The target is an AMP-activated protein kinase glycogen-binding domain-containing protein from Bacteroidota, possibly just one domain of it.

Target sequence: MKPHQSPYINKRKKTIEFHIHNSCADHITLAGTFNHWAQDEFQMQPAKDGDWLIEIPMLPEGKYHYKFFIDGRMWMEDIENQLREPDGVCGWYSVLTV

Starting minibinder: SLYDAFEEFEKLLEALEPEDPELAEKARMRYEFMKEFMAEQVEKIKKKYSGDSSEEEREKAIEKLKEEYAARFQSNYEFFENILKRLREEKEQ

Structure prediction before any mutation:
Amino acid sequence: MKPHQSPYINKRKKTIEFHIHNSCADHITLAGTFNHWAQDEFQMQPAKDGDWLIEIPMLPEGKYHYKFFIDGRMWMEDIENQLREPDGVCGWYSVLTV
Amino acid sequence: SLYDAFEEFEKLLEALEPEDPELAEKARMRYEFMKEFMAEQVEKIKKKYSGDSSEEEREKAIEKLKEEYAARFQSNYEFFENILKRLREEKEQ
């Protein structure tokens, strides 16, 4: 089964799914306003063909910013998500609206 | 190609410099860091496949990595290009 387009709000499971493709990463974490940008909390799980997935519990209604953190070194926005806002430094925050 | 993306990004940095030197420096730092990070990933591939004697598998993995990073460079290019367009439009008004 192919992953849903990231981010995916699953109201039935009461979860939010995130996905990123990266064939050479050793580990990837998800961080955002919803977890105070903690770099080692939401560790994504590798799947087939370089895909990485995580499900987190449903969040309260609101707007959240997030990024992926690759190998403890590289921040990247969610390229599958068209909703993005400037991060005030040199790139994009991805936007999640619940 | 990835080299074409590098050339386009270099031209963008040169165009951005006179409009906003501090932003141009931040953009160059991000660009150079992304290149360095990708080069480290290429080295991982070369080490992973050096003992298997499979040149085809190594080259295929490097090409796939380059395609993945081309999308990342394009996203960062769009970020800075949008700012440059806004800065130029403000001057022409």
């Amino acid at each position: 089964m192919k992953p849903h387009q990231s981010p995916y709000i699953n109201k039935r499971k009461k979860t939010i799914e995130f996905h990123i493709h990266n064939s050479c990463a050793d580990h990837i974490t998800l961080a955002g306003t919803f977890n105070h940008w903690a770099q080692d909390e939401f560790q994504m799980q590798p799947a087939k063909d370089g895909d990485w997935l995580i499900e987190i519990p449903m969040l309260p209604e609101g707007k959240y910013h997030y990024k992926f953190f690759i190998d403890g070194r590289m921040w990247m926005e969610d390229i599958e998500n068209q909703l993005r806002e400037p991060d005030g430094v040199c790139g994009w925050y991805s936007v999640l609206t619940v | 190609s990835l080299y074409d993306a590098f050339e386009e990004f270099e031209k963008l940095l040169e165009a951005l410099e006179p409009e906003d030197p501090e932003l141009a420096e931040k953009a160059r730092m991000r660009y150079e860091f992304m290149k360095e990070f990708m080069a480290e990933q290429v080295e991982k591939i070369k080490k992973k496949y050096s003992g298997d004697s499979s040149e085809e598998e190594r080259e295929k993995a490097i090409e796939k990595l380059k395609e993945e990073y081309a999308a990342r460079f394009q996203s960062n290019y769009e970020f800075f290009e949008n700012i440059l367009k806004r800065l130029r439009e403000e001057k022409e008004q």

Every structure and outcome here is a computed prediction, not a measurement.

Q: Is the binder's A71G variant predicted to bind the target worse?

A: Yes, worse. A71, in binder helix 3, only grazes target I79, yet with glycine the binder finds no reliable placement. Since so little contact is at stake, the cause may be glycine's tendency to loosen a helix.

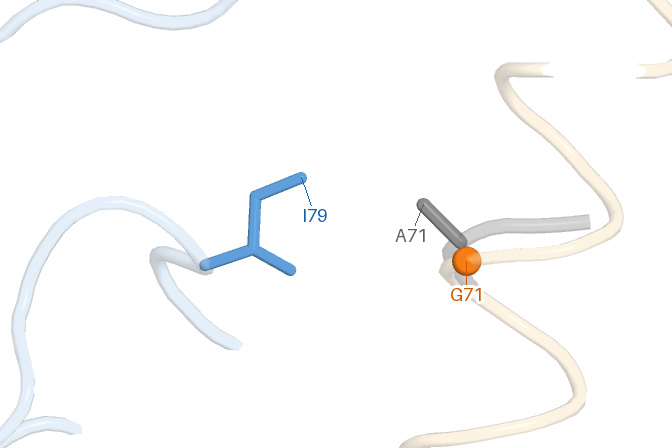
A71G beside target I79, with the old side chain gray, the new one orange and target residues blue. In every panel, a dashed line is a polar contact in that particular model; the discussion ignores those that don't recur across predictions.

Q: Up, down or flat: how does F37L/A71V affect predicted binding?

A: Down. Binder F37, in helix 2, lies against target I70, D71, R73 and M74, and the variant's position is uncertain. Leucine may cover that patch less well, or valine may suit helix 3 poorly; the pair cannot separate these effects.

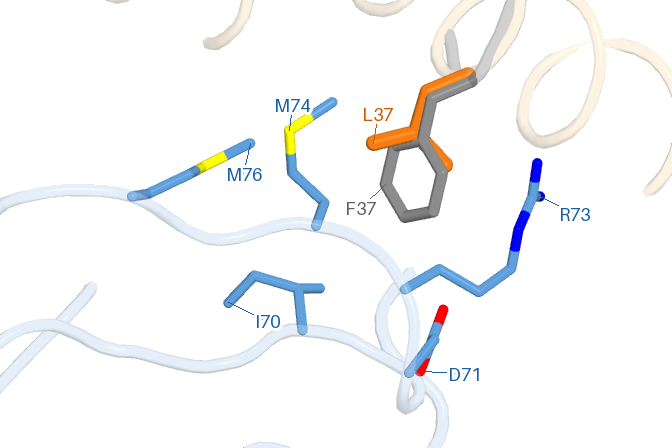
F37L, laid onto the earlier pose, with target I70, D71, R73, M74 and M76.

Q: Could you say whether, after F37Q, the binder is predicted to attach better?

A: No, it attaches less well, and no dependable complex emerges. This time binder position 37 changes alone. Polar glutamine is probably a poor substitute for a broad ring resting on the target's hydrophobic I70 and M74.

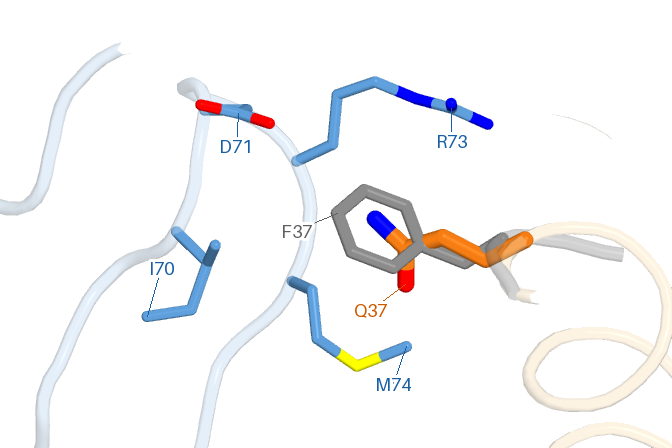
F37Q, laid onto the earlier pose, with target I70, D71, R73 and M74.

Q: My colleague expects I45V to bind more poorly than the running best. Do the predictions agree?

A: No, binding is comparable. Binder I45, in helix 2, rests on target C24, which the shorter valine only brushes. That extra reach seems to matter little. The starting design remains the running best.

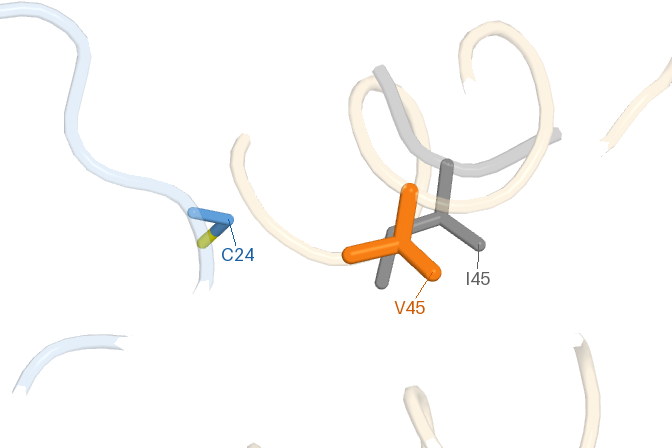
I45V beside target C24.

Q: Should I expect E68R to leave binding intact, or change it?

A: Expect a change for the worse. Binder E68, in helix 3, hydrogen-bonds to target H21 and to both the side chain and backbone of S23. With arginine, the binder has no settled position. A longer, positive hydrogen-bond donor probably cannot stand in for the accepting carboxylate.

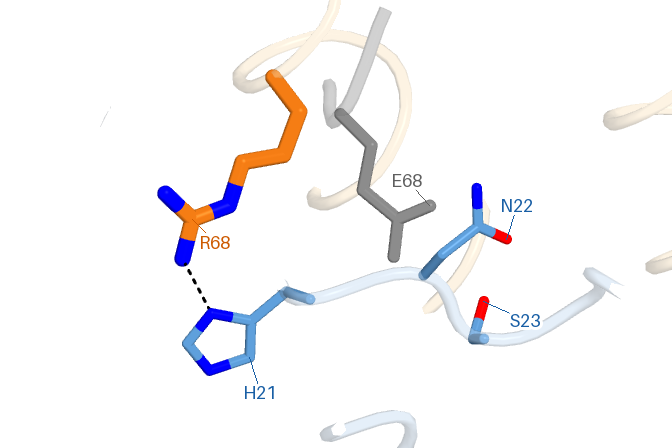
E68R with target H21, N22 and S23.

Q: Is the E40P variant predicted to bind worse?

A: Yes, worse. Binder E40 forms a salt bridge with target R73, and the variant cannot be placed with confidence. Proline both removes the charge and tends to kink a helix, here helix 2, so either could be responsible.

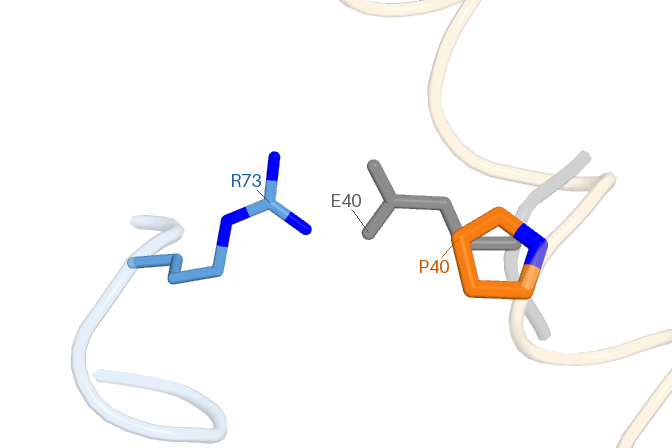
E40P, laid onto the earlier pose, with target R73.

Q: Up, down or flat: what does K64E do to predicted binding?

A: Up, by a lot. Binder K64, in helix 3, leans on target H21, whereas glutamate makes only glancing contact with target H21 and S23. These contacts do not explain the gain, although a negative charge may suit the histidine's surroundings better. K64E is carried forward as the running best.

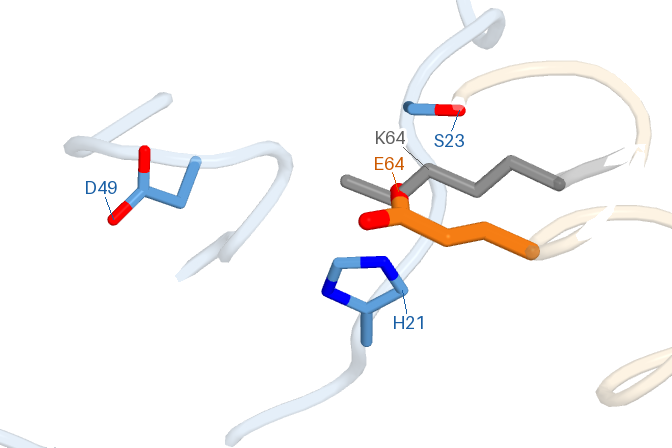
K64E with target H21, S23 and D49.

Q: After E40R/L65I, is the binder predicted to attach better than before?

A: No, far less well, with no trustworthy arrangement of the two chains. Arginine replaces the binder's salt-bridge partner for target R73 with a like charge, a plausible source of repulsion. Binder L65, in helix 3, only skims target C24, but its mutation may contribute too.

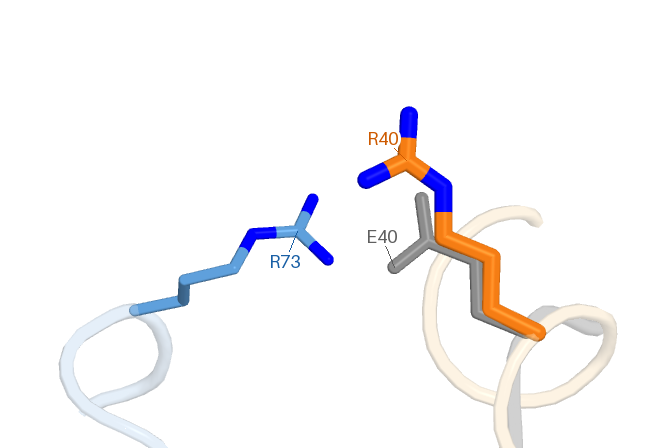
E40R, laid onto the earlier pose, with target R73.

Q: Is my colleague right that L65V/F79I is predicted to bind more poorly than the running best?

A: Yes, much more poorly, and the binder's placement becomes unreliable. Binder F79, in helix 3, nestles against target P86, V89, C90, G91 and W92. Isoleucine may be unable to match the ring's flat surface, though the simultaneous shortening of binder L65, near target C24, leaves the cause open.

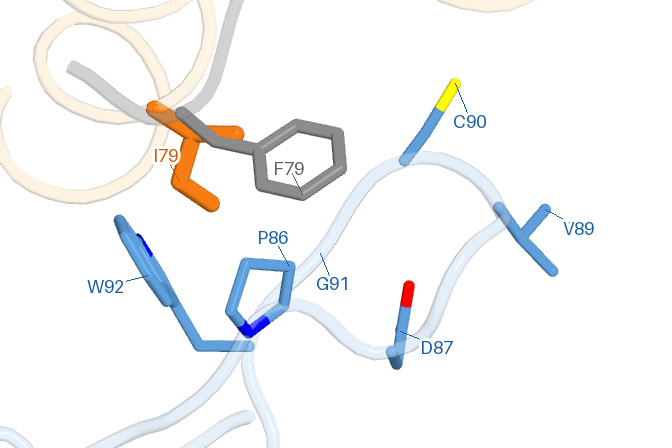
F79I with target P86, D87, V89, C90, G91 and W92.

Q: Should I expect L65V/F80N to preserve binding, or change it?

A: Expect a change for the better. Binder V65 sits against target C24 more fully than leucine did, while N80, in helix 3, gives up phenylalanine's contact with target C90. Binder E68 regains its hydrogen bonds to target S23, though binder F37 loses contact with target M76.

The binder may be settling differently, and neither mutation can take sole credit. Both join the running best. Since V65 is tolerated here, F79I looks the likelier culprit in the previous variant.

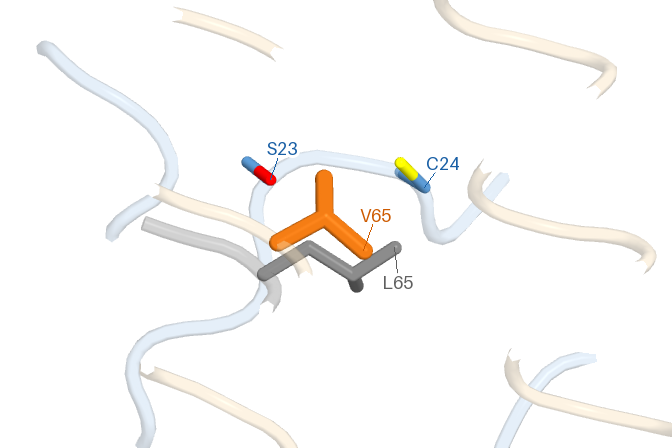
L65V with target S23 and C24.

Q: Is the R30K/R72Q variant predicted to bind worse?

A: No, better. In binder helix 2, R30 hydrogen-bonded to the backbone of target W75. K30 bonds to the backbone of target C90 instead and still rests on that residue, despite the like charge of target K67 nearby. In helix 3, Q72 keeps arginine's packing on target M76 and I79 and its bond to the E77 backbone.

Binder M34 also gains contact with target M74, and binder E68 with target N22 and S23. The smaller side chains may allow a closer fit, but their shares are unknown. Both are carried forward.

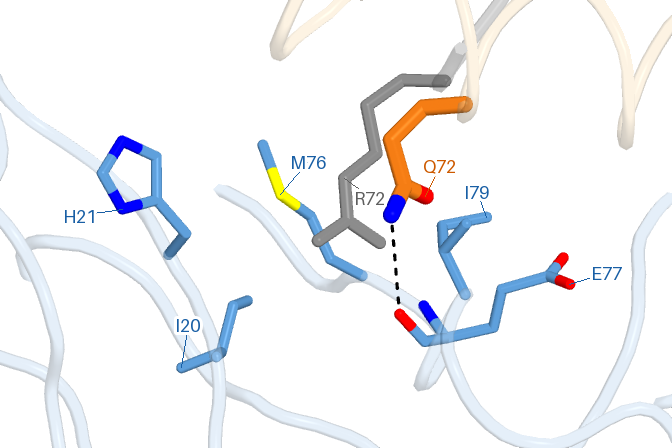
R72Q with target I20, H21, M76, E77 and I79.

Q: Up, down or flat: where does N76Q/F79H take predicted binding?

A: Down. Binder Q76, in helix 3, keeps asparagine's hydrogen bond to the backbone of target C90. Binder H79 adds a bond to the backbone of target G91 but no longer reaches P86, and binder L23 now touches target C90. The smaller, more polar ring may lose more in packing than it gains in bonding.

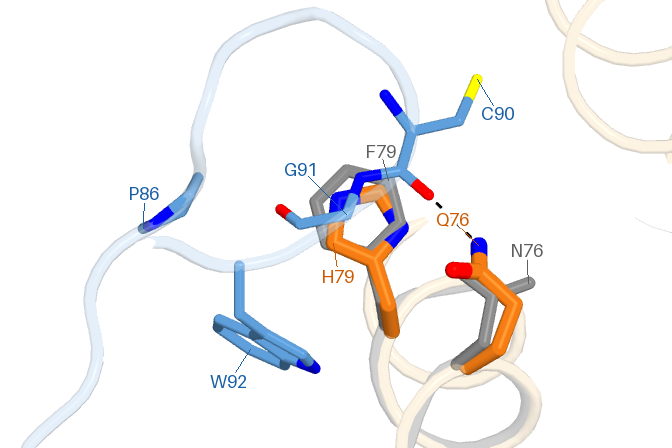
F79H and N76Q with target P86, C90, G91 and W92.

Q: Could you say whether E40D/F79H is predicted to improve attachment?

A: No, it attaches less well. Binder D40 preserves the salt bridge to target R73, while H79 again trades target P86 for a bond to the G91 backbone. Both variants containing histidine here fall behind, which points toward F79H without clearing its partners.

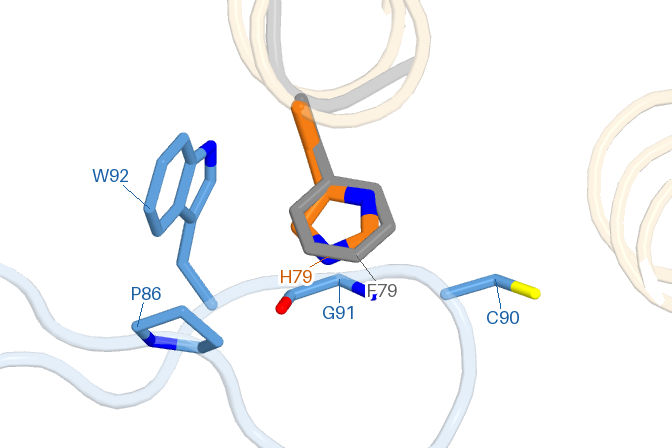
F79H with target P86, C90, G91 and W92.

Q: My colleague thinks E43A will bind more poorly than the running best. Is that the prediction?

A: No, binding is comparable. Position 43, in binder helix 2, has no lasting contact with the target as either residue, and alanine suits a helix, so there seems little to lose. The mutation is not kept.

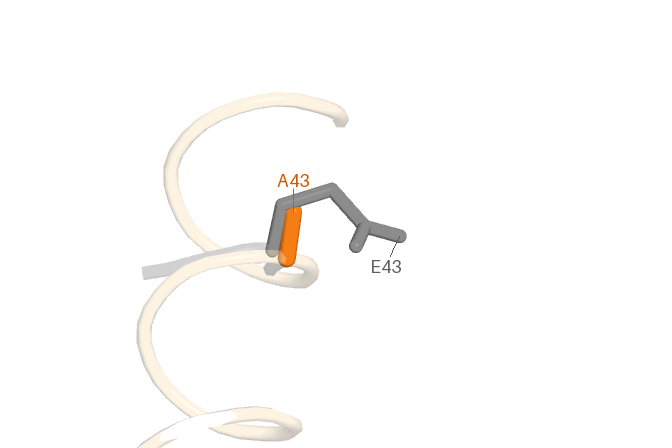
E43A, with no target residue close enough to be drawn.

Q: Should I expect E40K/E68Y to leave binding intact, or alter it?

A: Expect it to become much worse. Binder K40 puts a positive charge beside target R73, where glutamate made a salt bridge. Binder Y68 packs against target I20 and M76, abandoning the packing on H21, N22 and S23 and the hydrogen bonds to H21 and S23. Both losses plausibly hurt, and the new packing does not appear to compensate.

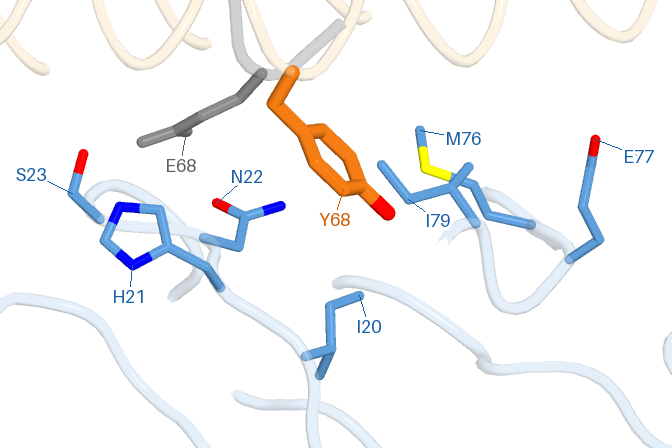
E68Y with target I20, H21, N22, S23, M76, E77 and I79.

Q: Is the Y69W/F79T variant predicted to bind worse?

A: Yes, far worse. In binder helix 3, W69 keeps tyrosine's contact with target M76 and adds M74. Binder T79 hydrogen-bonds to target W92 but loses P86. Binder L23 gains contact with target C90, while binder K30 lets go of it and E68 leaves target N22. Losing the ring at 79 is a plausible cause, though the bulkier tryptophan may also shift the binder.

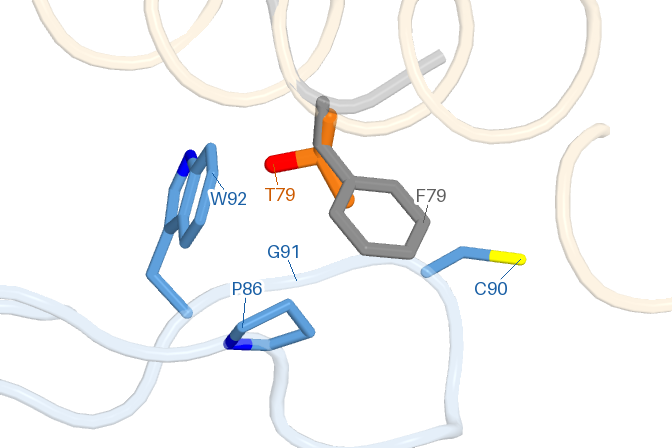
F79T with target P86, C90, G91 and W92.

Q: Up, down or flat: how does K26W/Q41S affect predicted binding?

A: Down. Both mutations lie in binder helix 2. W26 only grazes target C90, as lysine did, and S41 still rests on target C24. Binder L23 gains packing on target C90, while K30 loses its own and E68 loses packing on target S23. A small rearrangement may be responsible, but the contacts offer no clear explanation.

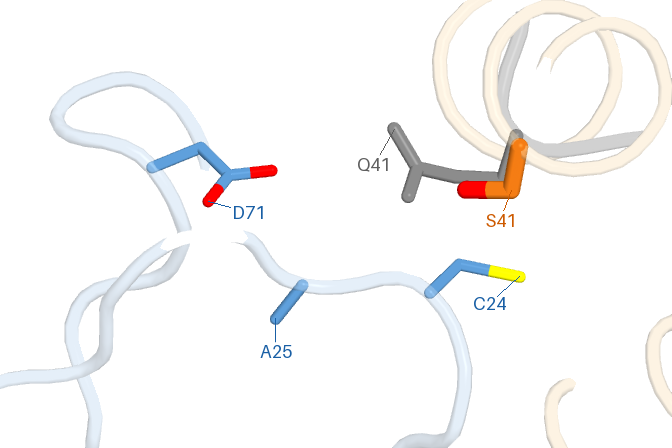
Q41S with target C24, A25 and D71.

Q: After A71L, is the binder predicted to attach better?

A: No, about as before. In the running best, binder A71 already rests on target I79, and leucine does the same. Both favor helices, unlike the glycine and valine tried earlier, so helix support may matter more than bulk here. Alanine stays.

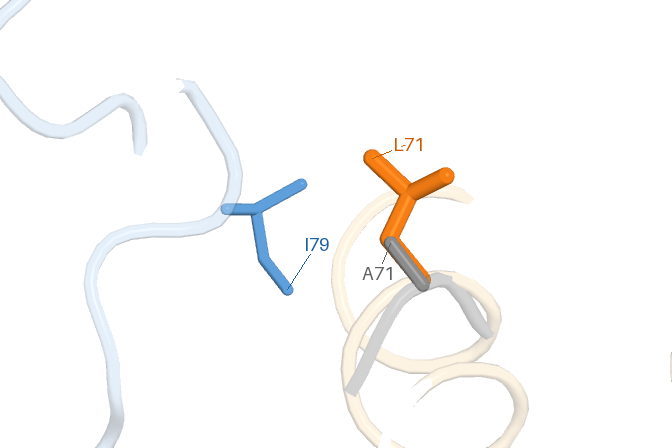
A71L beside target I79.

Q: Is it true, as my colleague thinks, that K30S/Y69D is predicted to bind more poorly than the running best?

A: Yes, much more poorly. Binder S30 scarcely reaches target C90 and loses the backbone hydrogen bond, while D69 gives up tyrosine's packing on target M76. Binder F37 picks up target M76, but E68 loses packing on target S23. Both replacements are probably too short, and aspartate is also ill suited to a methionine surface.

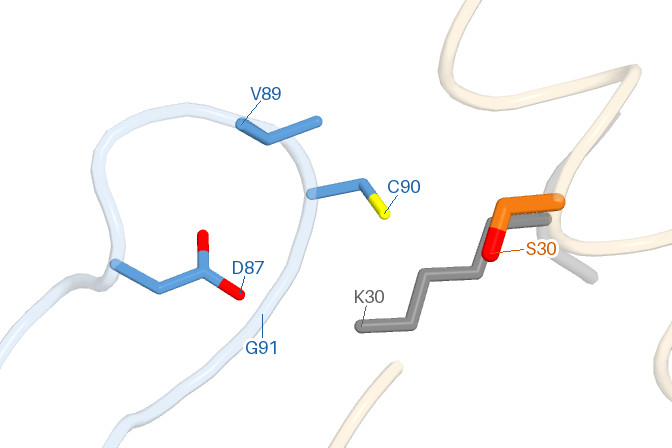
K30S with target D87, V89, C90 and G91.

The best design overall carries R30K/K64E/L65V/R72Q/F80N. It is predicted to bind far better than the start, with a confidently modelled interface.

Final minibinder: SLYDAFEEFEKLLEALEPEDPELAEKARMKYEFMKEFMAEQVEKIKKKYSGDSSEEEREKAIEEVKEEYAAQFQSNYEFNENILKRLREEKEQ

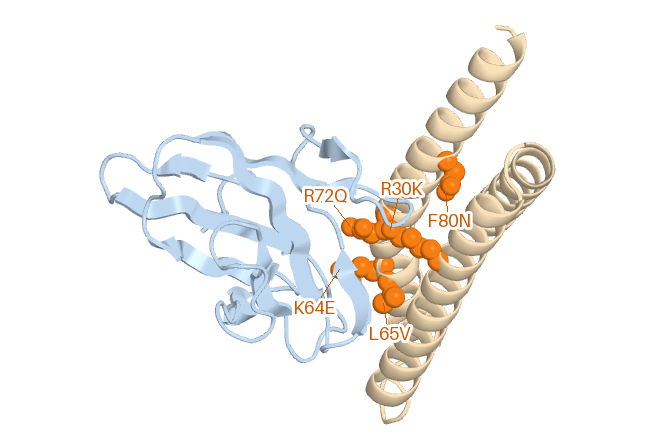
The whole final complex, with the target pale blue, the binder pale orange and side chains that differ from the start as orange spheres.

The predictions favor a binder that combines aromatic packing with well-placed acids. Keep binder F37 on target I70, R73 and M74, and F79 on target P86, C90, G91 and W92. Binder Y69 on target M76 also looks worth keeping, though positions 69 and 79 were only changed in pairs.

Glutamate is favored at binder position 40, facing target R73, at 68, bonding to target H21 and S23, and at 64, which hydrogen-bonds to target H21 in the final model. Binder K30 by target C90 and Q72 by target M76 and I79 are favored together, as are V65 on target C24 and the polar N80.

Binder positions 43, 45 and 71 tolerate alanine, valine and leucine, respectively. The predictions argue against positive charge at 40, 64 or 68, proline or glycine within the contacting helices, and giving up aromatic packing for an extra hydrogen bond.